User: The target is a phosphoribulokinase/uridine kinase domain-containing protein from Aureobasidium, possibly a single domain of it, and the binder is an 86-residue minibinder.

Target sequence: MGQKYYDLASRALACYQALPDPDVSRKQDKRLLIALAGPPGSGKGRIAAKVAKIVNQSGVSCSVISVDGCSQDSHNDTSSILPKSPSWTFKGAAAVDLVQQIQRQTTEPNDLKSPFTIHVEDVDSHNLNVAGDASIVIFEGLYVLCEDLPWARISSLVNERWFVEIDHEIGRQRVVKRFLDTGFEKDYEAACTRYDENDVFNAEFINRTSKERDVTIKSTNRRDSTGSSY

Starting binder: MKFKEIYELMERLNKSSSEEEKEKYKKQVEKQLKKEIDKLKKKGISKEQSKKLDKAMKNFEKDPNMKTAFMVLAALIQVGKPIKKR

Where do they meet?

Reply: Every structure and outcome here is computed, not measured. The site comprises the target's N-terminal helix (Q3 to A18), helical residues I54, V55 and S58, and loop residues including G59, V60 and S135. The binder's first helix presents F3, K4, Y7 and E11, and its fourth presents M66, K67, F70, I77 and Q78. The starting design is the current lead until a variant surpasses it.

User: What do K4->D and F70->H do together?

Reply: Predicted affinity falls sharply, and the variant has no reliable placement. Binder K4 originally lies against target A14, C15 and A18, while F70 nestles among Y6, A9, S10, L13, I54, V55 and S58. A short acid and a polar ring both seem ill suited to these largely nonpolar surfaces, but their effects cannot be separated.

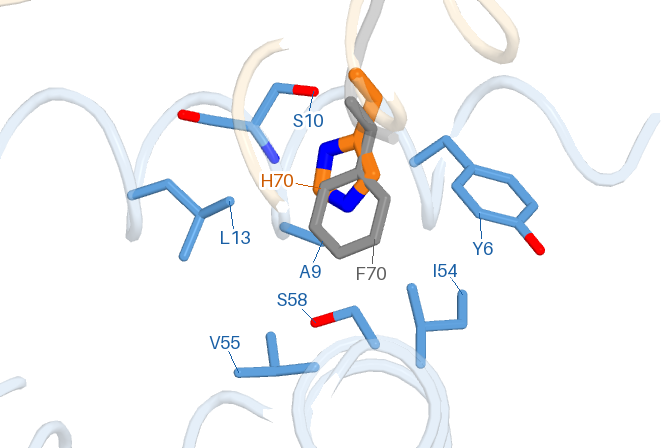
F70->H overlaid on the earlier pose near target Y6, L13 and I54, with the old side chain gray, the new one orange and target residues blue. Only one of the repeated predictions is pictured each time, with dashes for its possible hydrogen bonds; the text counts only contacts that most of the models share.

User: And F70->V with Q78->L?

Reply: This variant is far inferior by the score. The binder shifts pose, and V70 keeps only target L13 and S58 of phenylalanine's partners. Binder Q78 touches target G59 and V60 and hydrogen-bonds to the G59 backbone, whereas L78 ends up against A14 and A18. Either substitution could drive the shift.

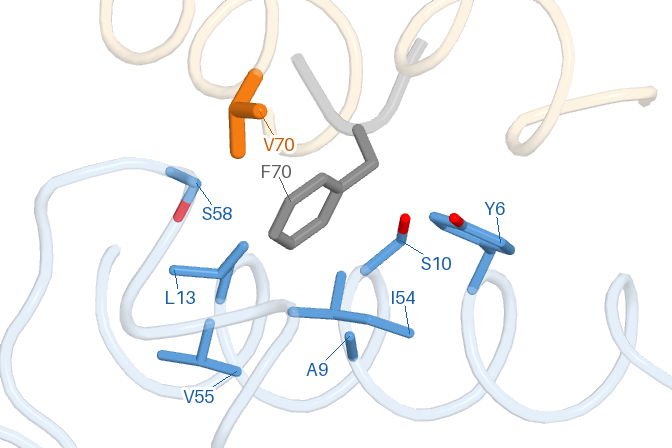
F70->V with target Y6, L13, I54 and S58.

User: What about Q78->V alone?

Reply: Predicted binding is improved, and this variant becomes the current lead. Binder V78 rests against target G59, giving up the hydrogen bond and the V60 contact. Those losses do not explain a gain, though a compact nonpolar group may fit this loop more comfortably than a long amide.

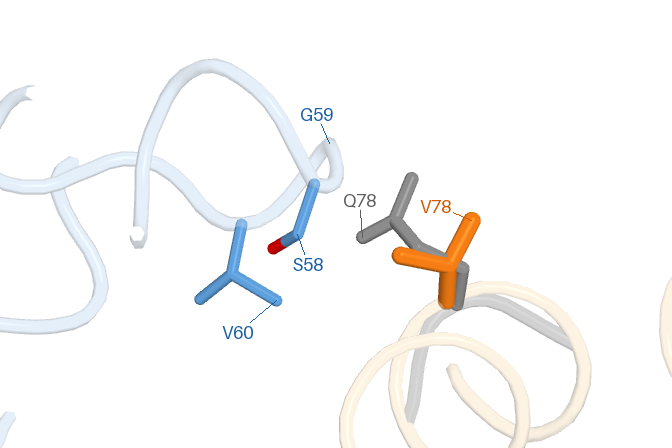
Q78->V beside target S58, G59 and V60.

User: How does I77->L fare?

Reply: It is predicted to be harmless but no help, so I77 stays. Both isomers contact target L13 and Y16, with leucine trading V60 for Q17, which suggests some freedom in hydrophobic shape. Binder K81 also loses its hydrogen bond to target S135, at no evident cost.

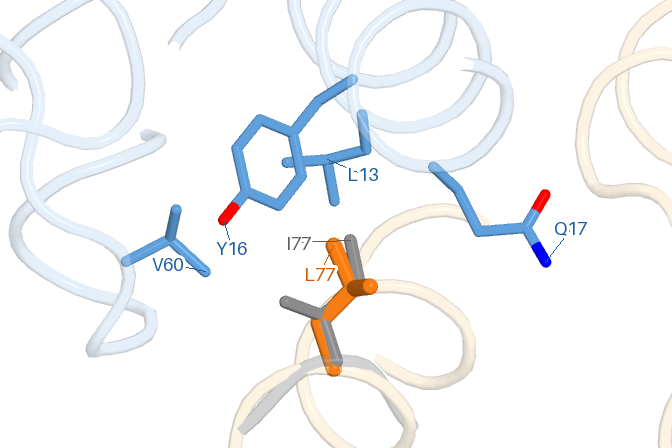
I77->L among target L13, Y16, Q17 and V60.

User: What happens with N14->R and A74->M?

Reply: Predicted binding is greatly reduced, and no dependable pose emerges. In the current lead, binder N14 has no lasting target contact, while A74 just grazes target L13, S58 and V60. Methionine may be too large for that space, although arginine could share the blame.

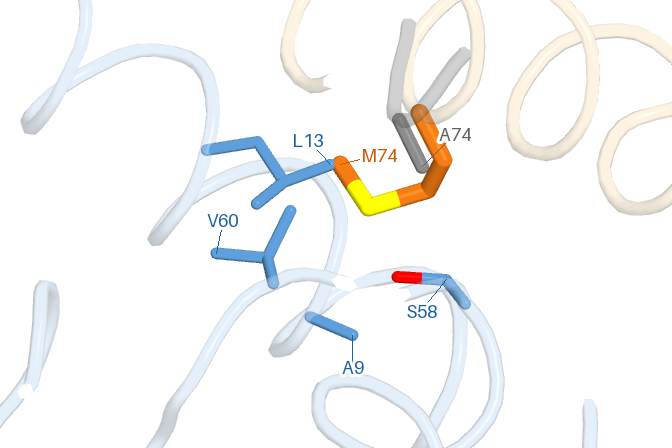
A74->M superimposed on the earlier pose near target L13, S58 and V60.

User: Does K4->R change anything?

Reply: Predicted affinity is essentially unchanged, and K4 is retained. Binder R4 gives up lysine's contacts with target A14, C15 and A18 and sits near the similarly charged R11. Both changes look unfavorable, so the contacts do not account for this tolerance.

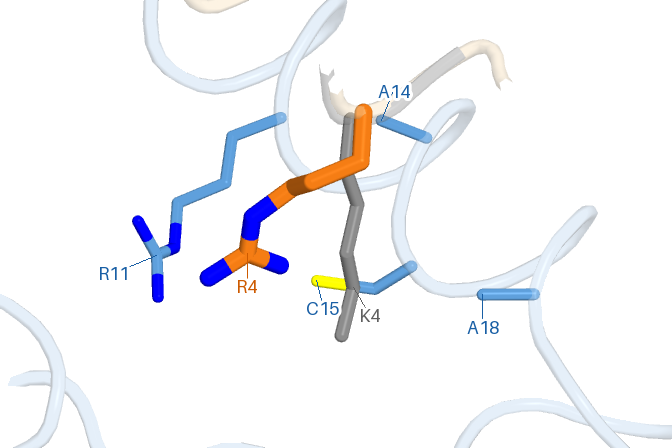
K4->R with target R11, A14, C15 and A18.

User: And E19->K with V78->L?

Reply: Predicted affinity drops steeply. Position 19, in the binder's second helix, makes no consistent target contact with either side chain. The pose changes, with L78 against target A14 and A18 where V78 touches G59. Both leucine variants show this relocation, suggesting that leucine fits poorly by the loop, though neither tests it alone.

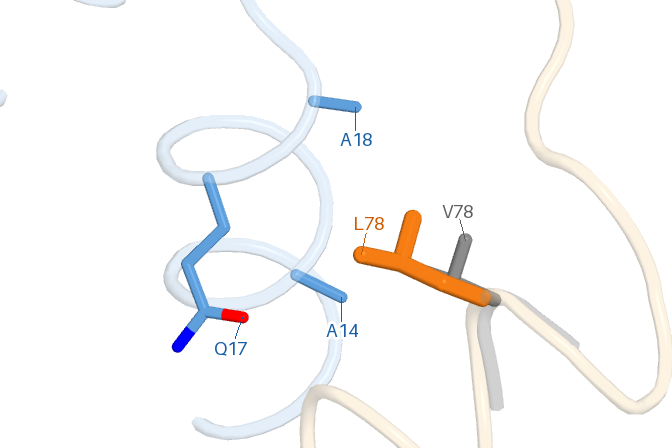
V78->L near target A14, Q17 and A18, with the old binder overlaid on the new pose.

User: What does F70->S do?

Reply: It is predicted to be very harmful. Of phenylalanine's broad set of target partners, serine keeps only S10. Binder A74 settles against target L13 and S58, and M66 swaps its packing against S10 for a backbone hydrogen bond, while K4 loses C15. These adjustments apparently cannot replace a large nonpolar ring between the target's helices.

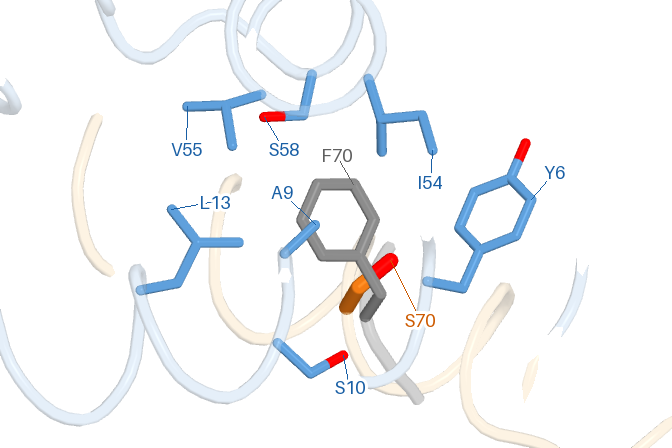
F70->S amid target Y6, S10, L13 and I54.

User: How about K67->W?

Reply: The variant is markedly inferior by the score, and its placement is uncertain. Binder K67 lies against target Y6 in the current lead. A flexible chain can adapt to that ring, whereas a bulky, rigid indole may not find room.

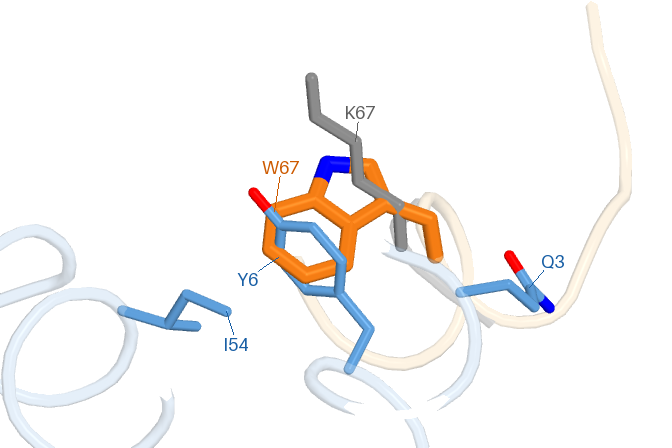
K67->W laid over the earlier pose near target Q3, Y6 and I54.

User: What is the effect of E11->D?

Reply: Predicted binding stays about level, so E11 remains. Either acid places a negative charge near target D7, so shortening the side chain presumably leaves any repulsion in place. Binder M66 loses its contact with target S10 without a clear penalty.

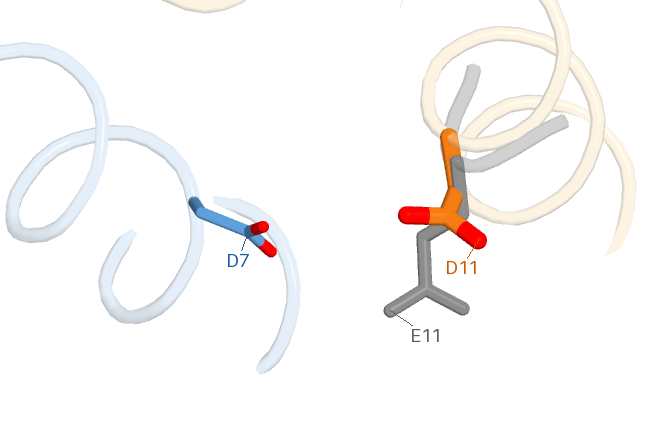
E11->D opposite target D7.

User: And Y7->W?

Reply: Predicted affinity falls. Like tyrosine, binder W7 hydrogen-bonds to target D7 and lies against D7, S10 and R11, and it adds a bond to the D7 backbone. However, binder K4 loses target C15 and A18. The larger ring may disturb the seating of the first helix enough to outweigh the extra bond.

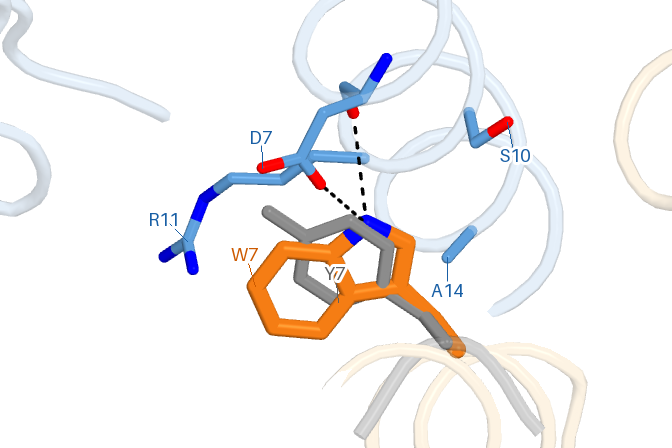
Y7->W with target D7, S10, R11 and A14.

User: What does V78->A give?

Reply: Predicted binding is much reduced. Binder V78 reaches target G59, but alanine makes no persistent contact. Together with the glutamine and leucine variants, this suggests a narrow size preference, with valine long enough to touch the loop yet small enough to fit.

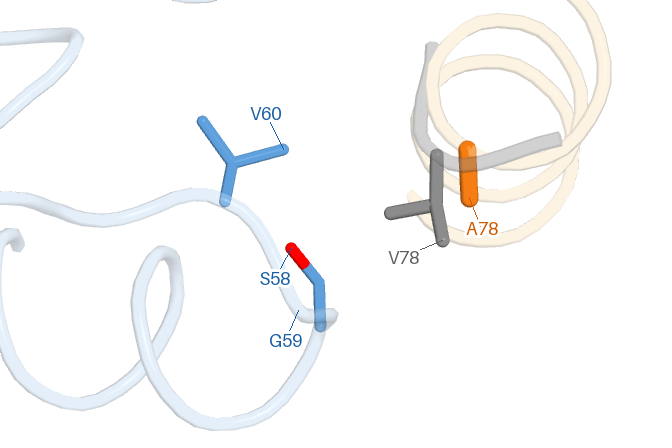
V78->A beside target S58, G59 and V60.

User: How does A74->E do?

Reply: It is predicted to be strongly harmful, leaving the binder without a well-defined pose. Binder A74 faces target L13, S58 and V60 with only light contact. Glutamate probably crowds this spot and puts a charge in largely nonpolar surroundings.

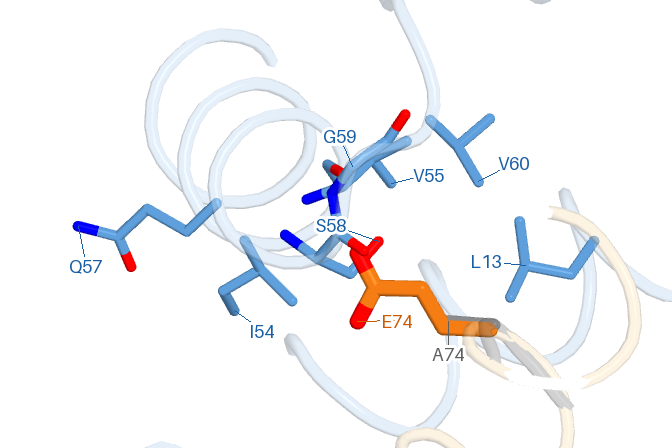
A74->E overlaid on the earlier pose near target L13, S58 and V60.

User: And A74->K?

Reply: Predicted affinity again falls a long way, with no trustworthy placement. Both charges, and uncharged methionine in a double substitution, now fare badly at binder position 74. Size is the likeliest common cause, so alanine's faint contact with target L13, S58 and V60 need not mean there is space to fill.

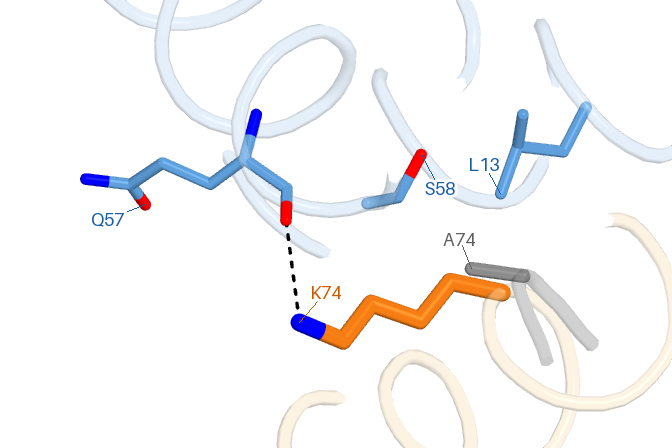
A74->K with target L13, Q57 and S58.

User: What about K4->L with K67->E?

Reply: The pair is superior by the score, and this variant becomes the current lead, keeping V78. Binder L4 covers the same target A14, C15 and A18 as lysine, plausibly matching that nonpolar patch better without a charge. E67 keeps the contact with target Y6 and restores a backbone hydrogen bond to Q3 seen in the starting design. Neither substitution is tested alone, so the credit cannot be divided.

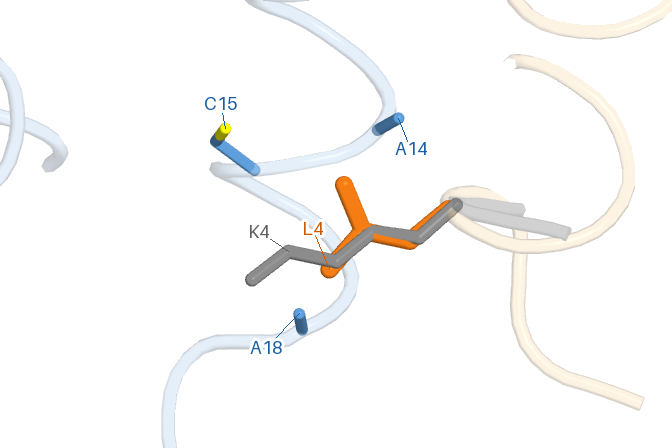
K4->L against target A14, C15 and A18.

User: Does N65->K matter?

Reply: Predicted binding is practically unchanged, and N65 is kept. This binder loop residue touches target Q3, while lysine finds no regular partner. That peripheral contact seems to contribute little.

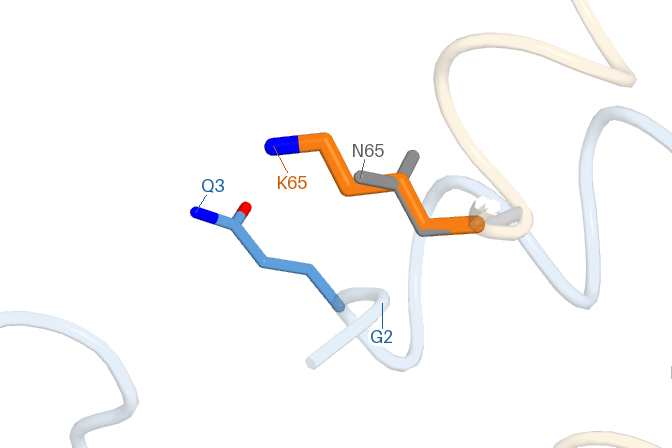
N65->K near target G2 and Q3.

User: And K85->R?

Reply: It is predicted to be harmless, with no gain, so K85 stays. Neither side chain holds a target contact from the binder's C-terminal tail, and the swap preserves the charge, consistent with a neutral result.

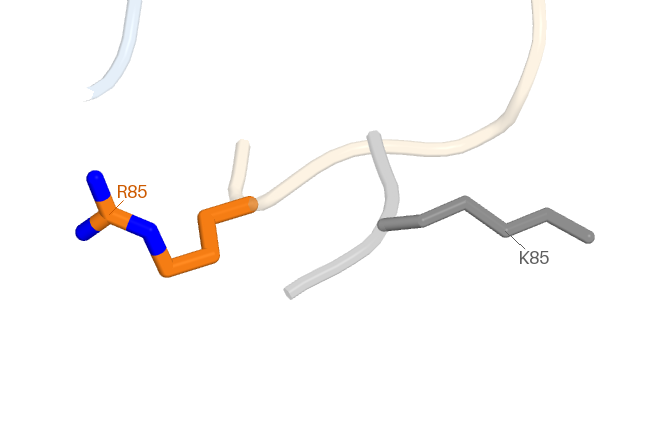
K85->R with the old binder overlaid on the new pose and no target residue close enough to draw.

User: What do Y7->F and I77->Y do?

Reply: The variant is far inferior by the score and has no convincing pose. Phenylalanine lacks the hydroxyl with which binder Y7 can hydrogen-bond to target D7. Tyrosine at 77 adds bulk and polarity where isoleucine meets target L13, Y16 and V60. Either or both could be responsible.

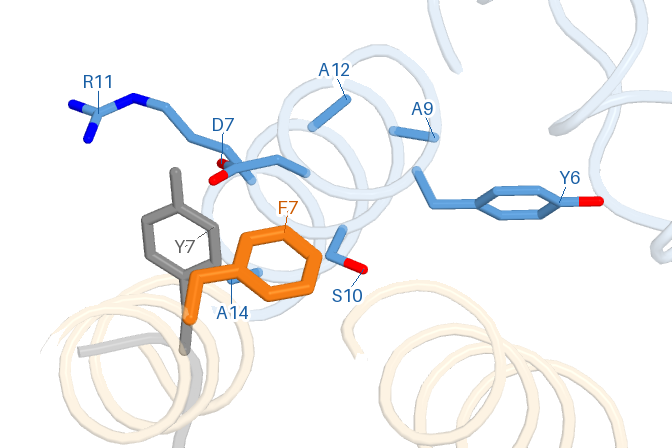
Y7->F superimposed on the earlier pose near target D7, S10 and R11.

User: Which design is best overall?

Reply: The one carrying K4->L, K67->E and Q78->V. It is far superior to the starting design by the score, and its interface is predicted with confidence.

Final binder: MKFLEIYELMERLNKSSSEEEKEKYKKQVEKQLKKEIDKLKKKGISKEQSKKLDKAMKNFEKDPNMETAFMVLAALIVVGKPIKKR

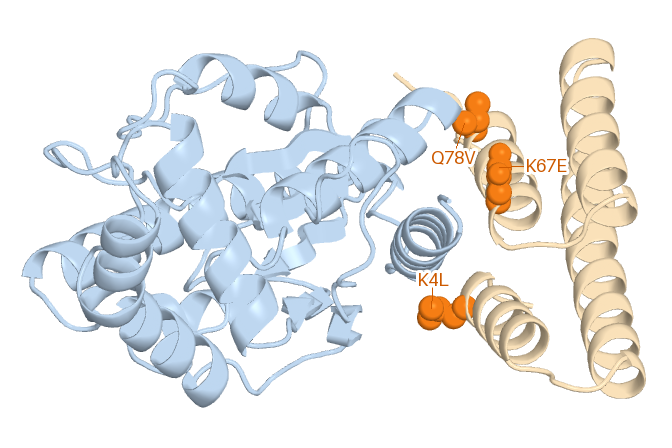
The whole final complex, with the target pale blue, the binder pale orange and side chains that differ from the start as orange spheres.

User: What does this target want from a binder?

Reply: The predictions favor a closely fitted, mostly nonpolar face. On the binder's fourth helix, that means a large hydrophobic ring at F70 between the target's helices, a tiny residue at A74, isoleucine or leucine at 77 against target L13 and Y16, and compact valine at 78 against G59.

On the first helix, they favor tyrosine at 7, hydrogen-bonding to target D7, and leucine at 4 over target A14, C15 and A18. The support for leucine comes only in combination with E67, which lies by target Q3 and Y6. Binder F3 and M66 also contact the target, but their alternatives are untested. Positions 11, 65 and 85 tolerate the swaps tried without benefit.

The predictions argue against shrinking F70, enlarging or charging A74, placing tryptophan at 7 or 67, and using alanine or probably leucine at 78. Fit appears to matter more here than added hydrogen bonds.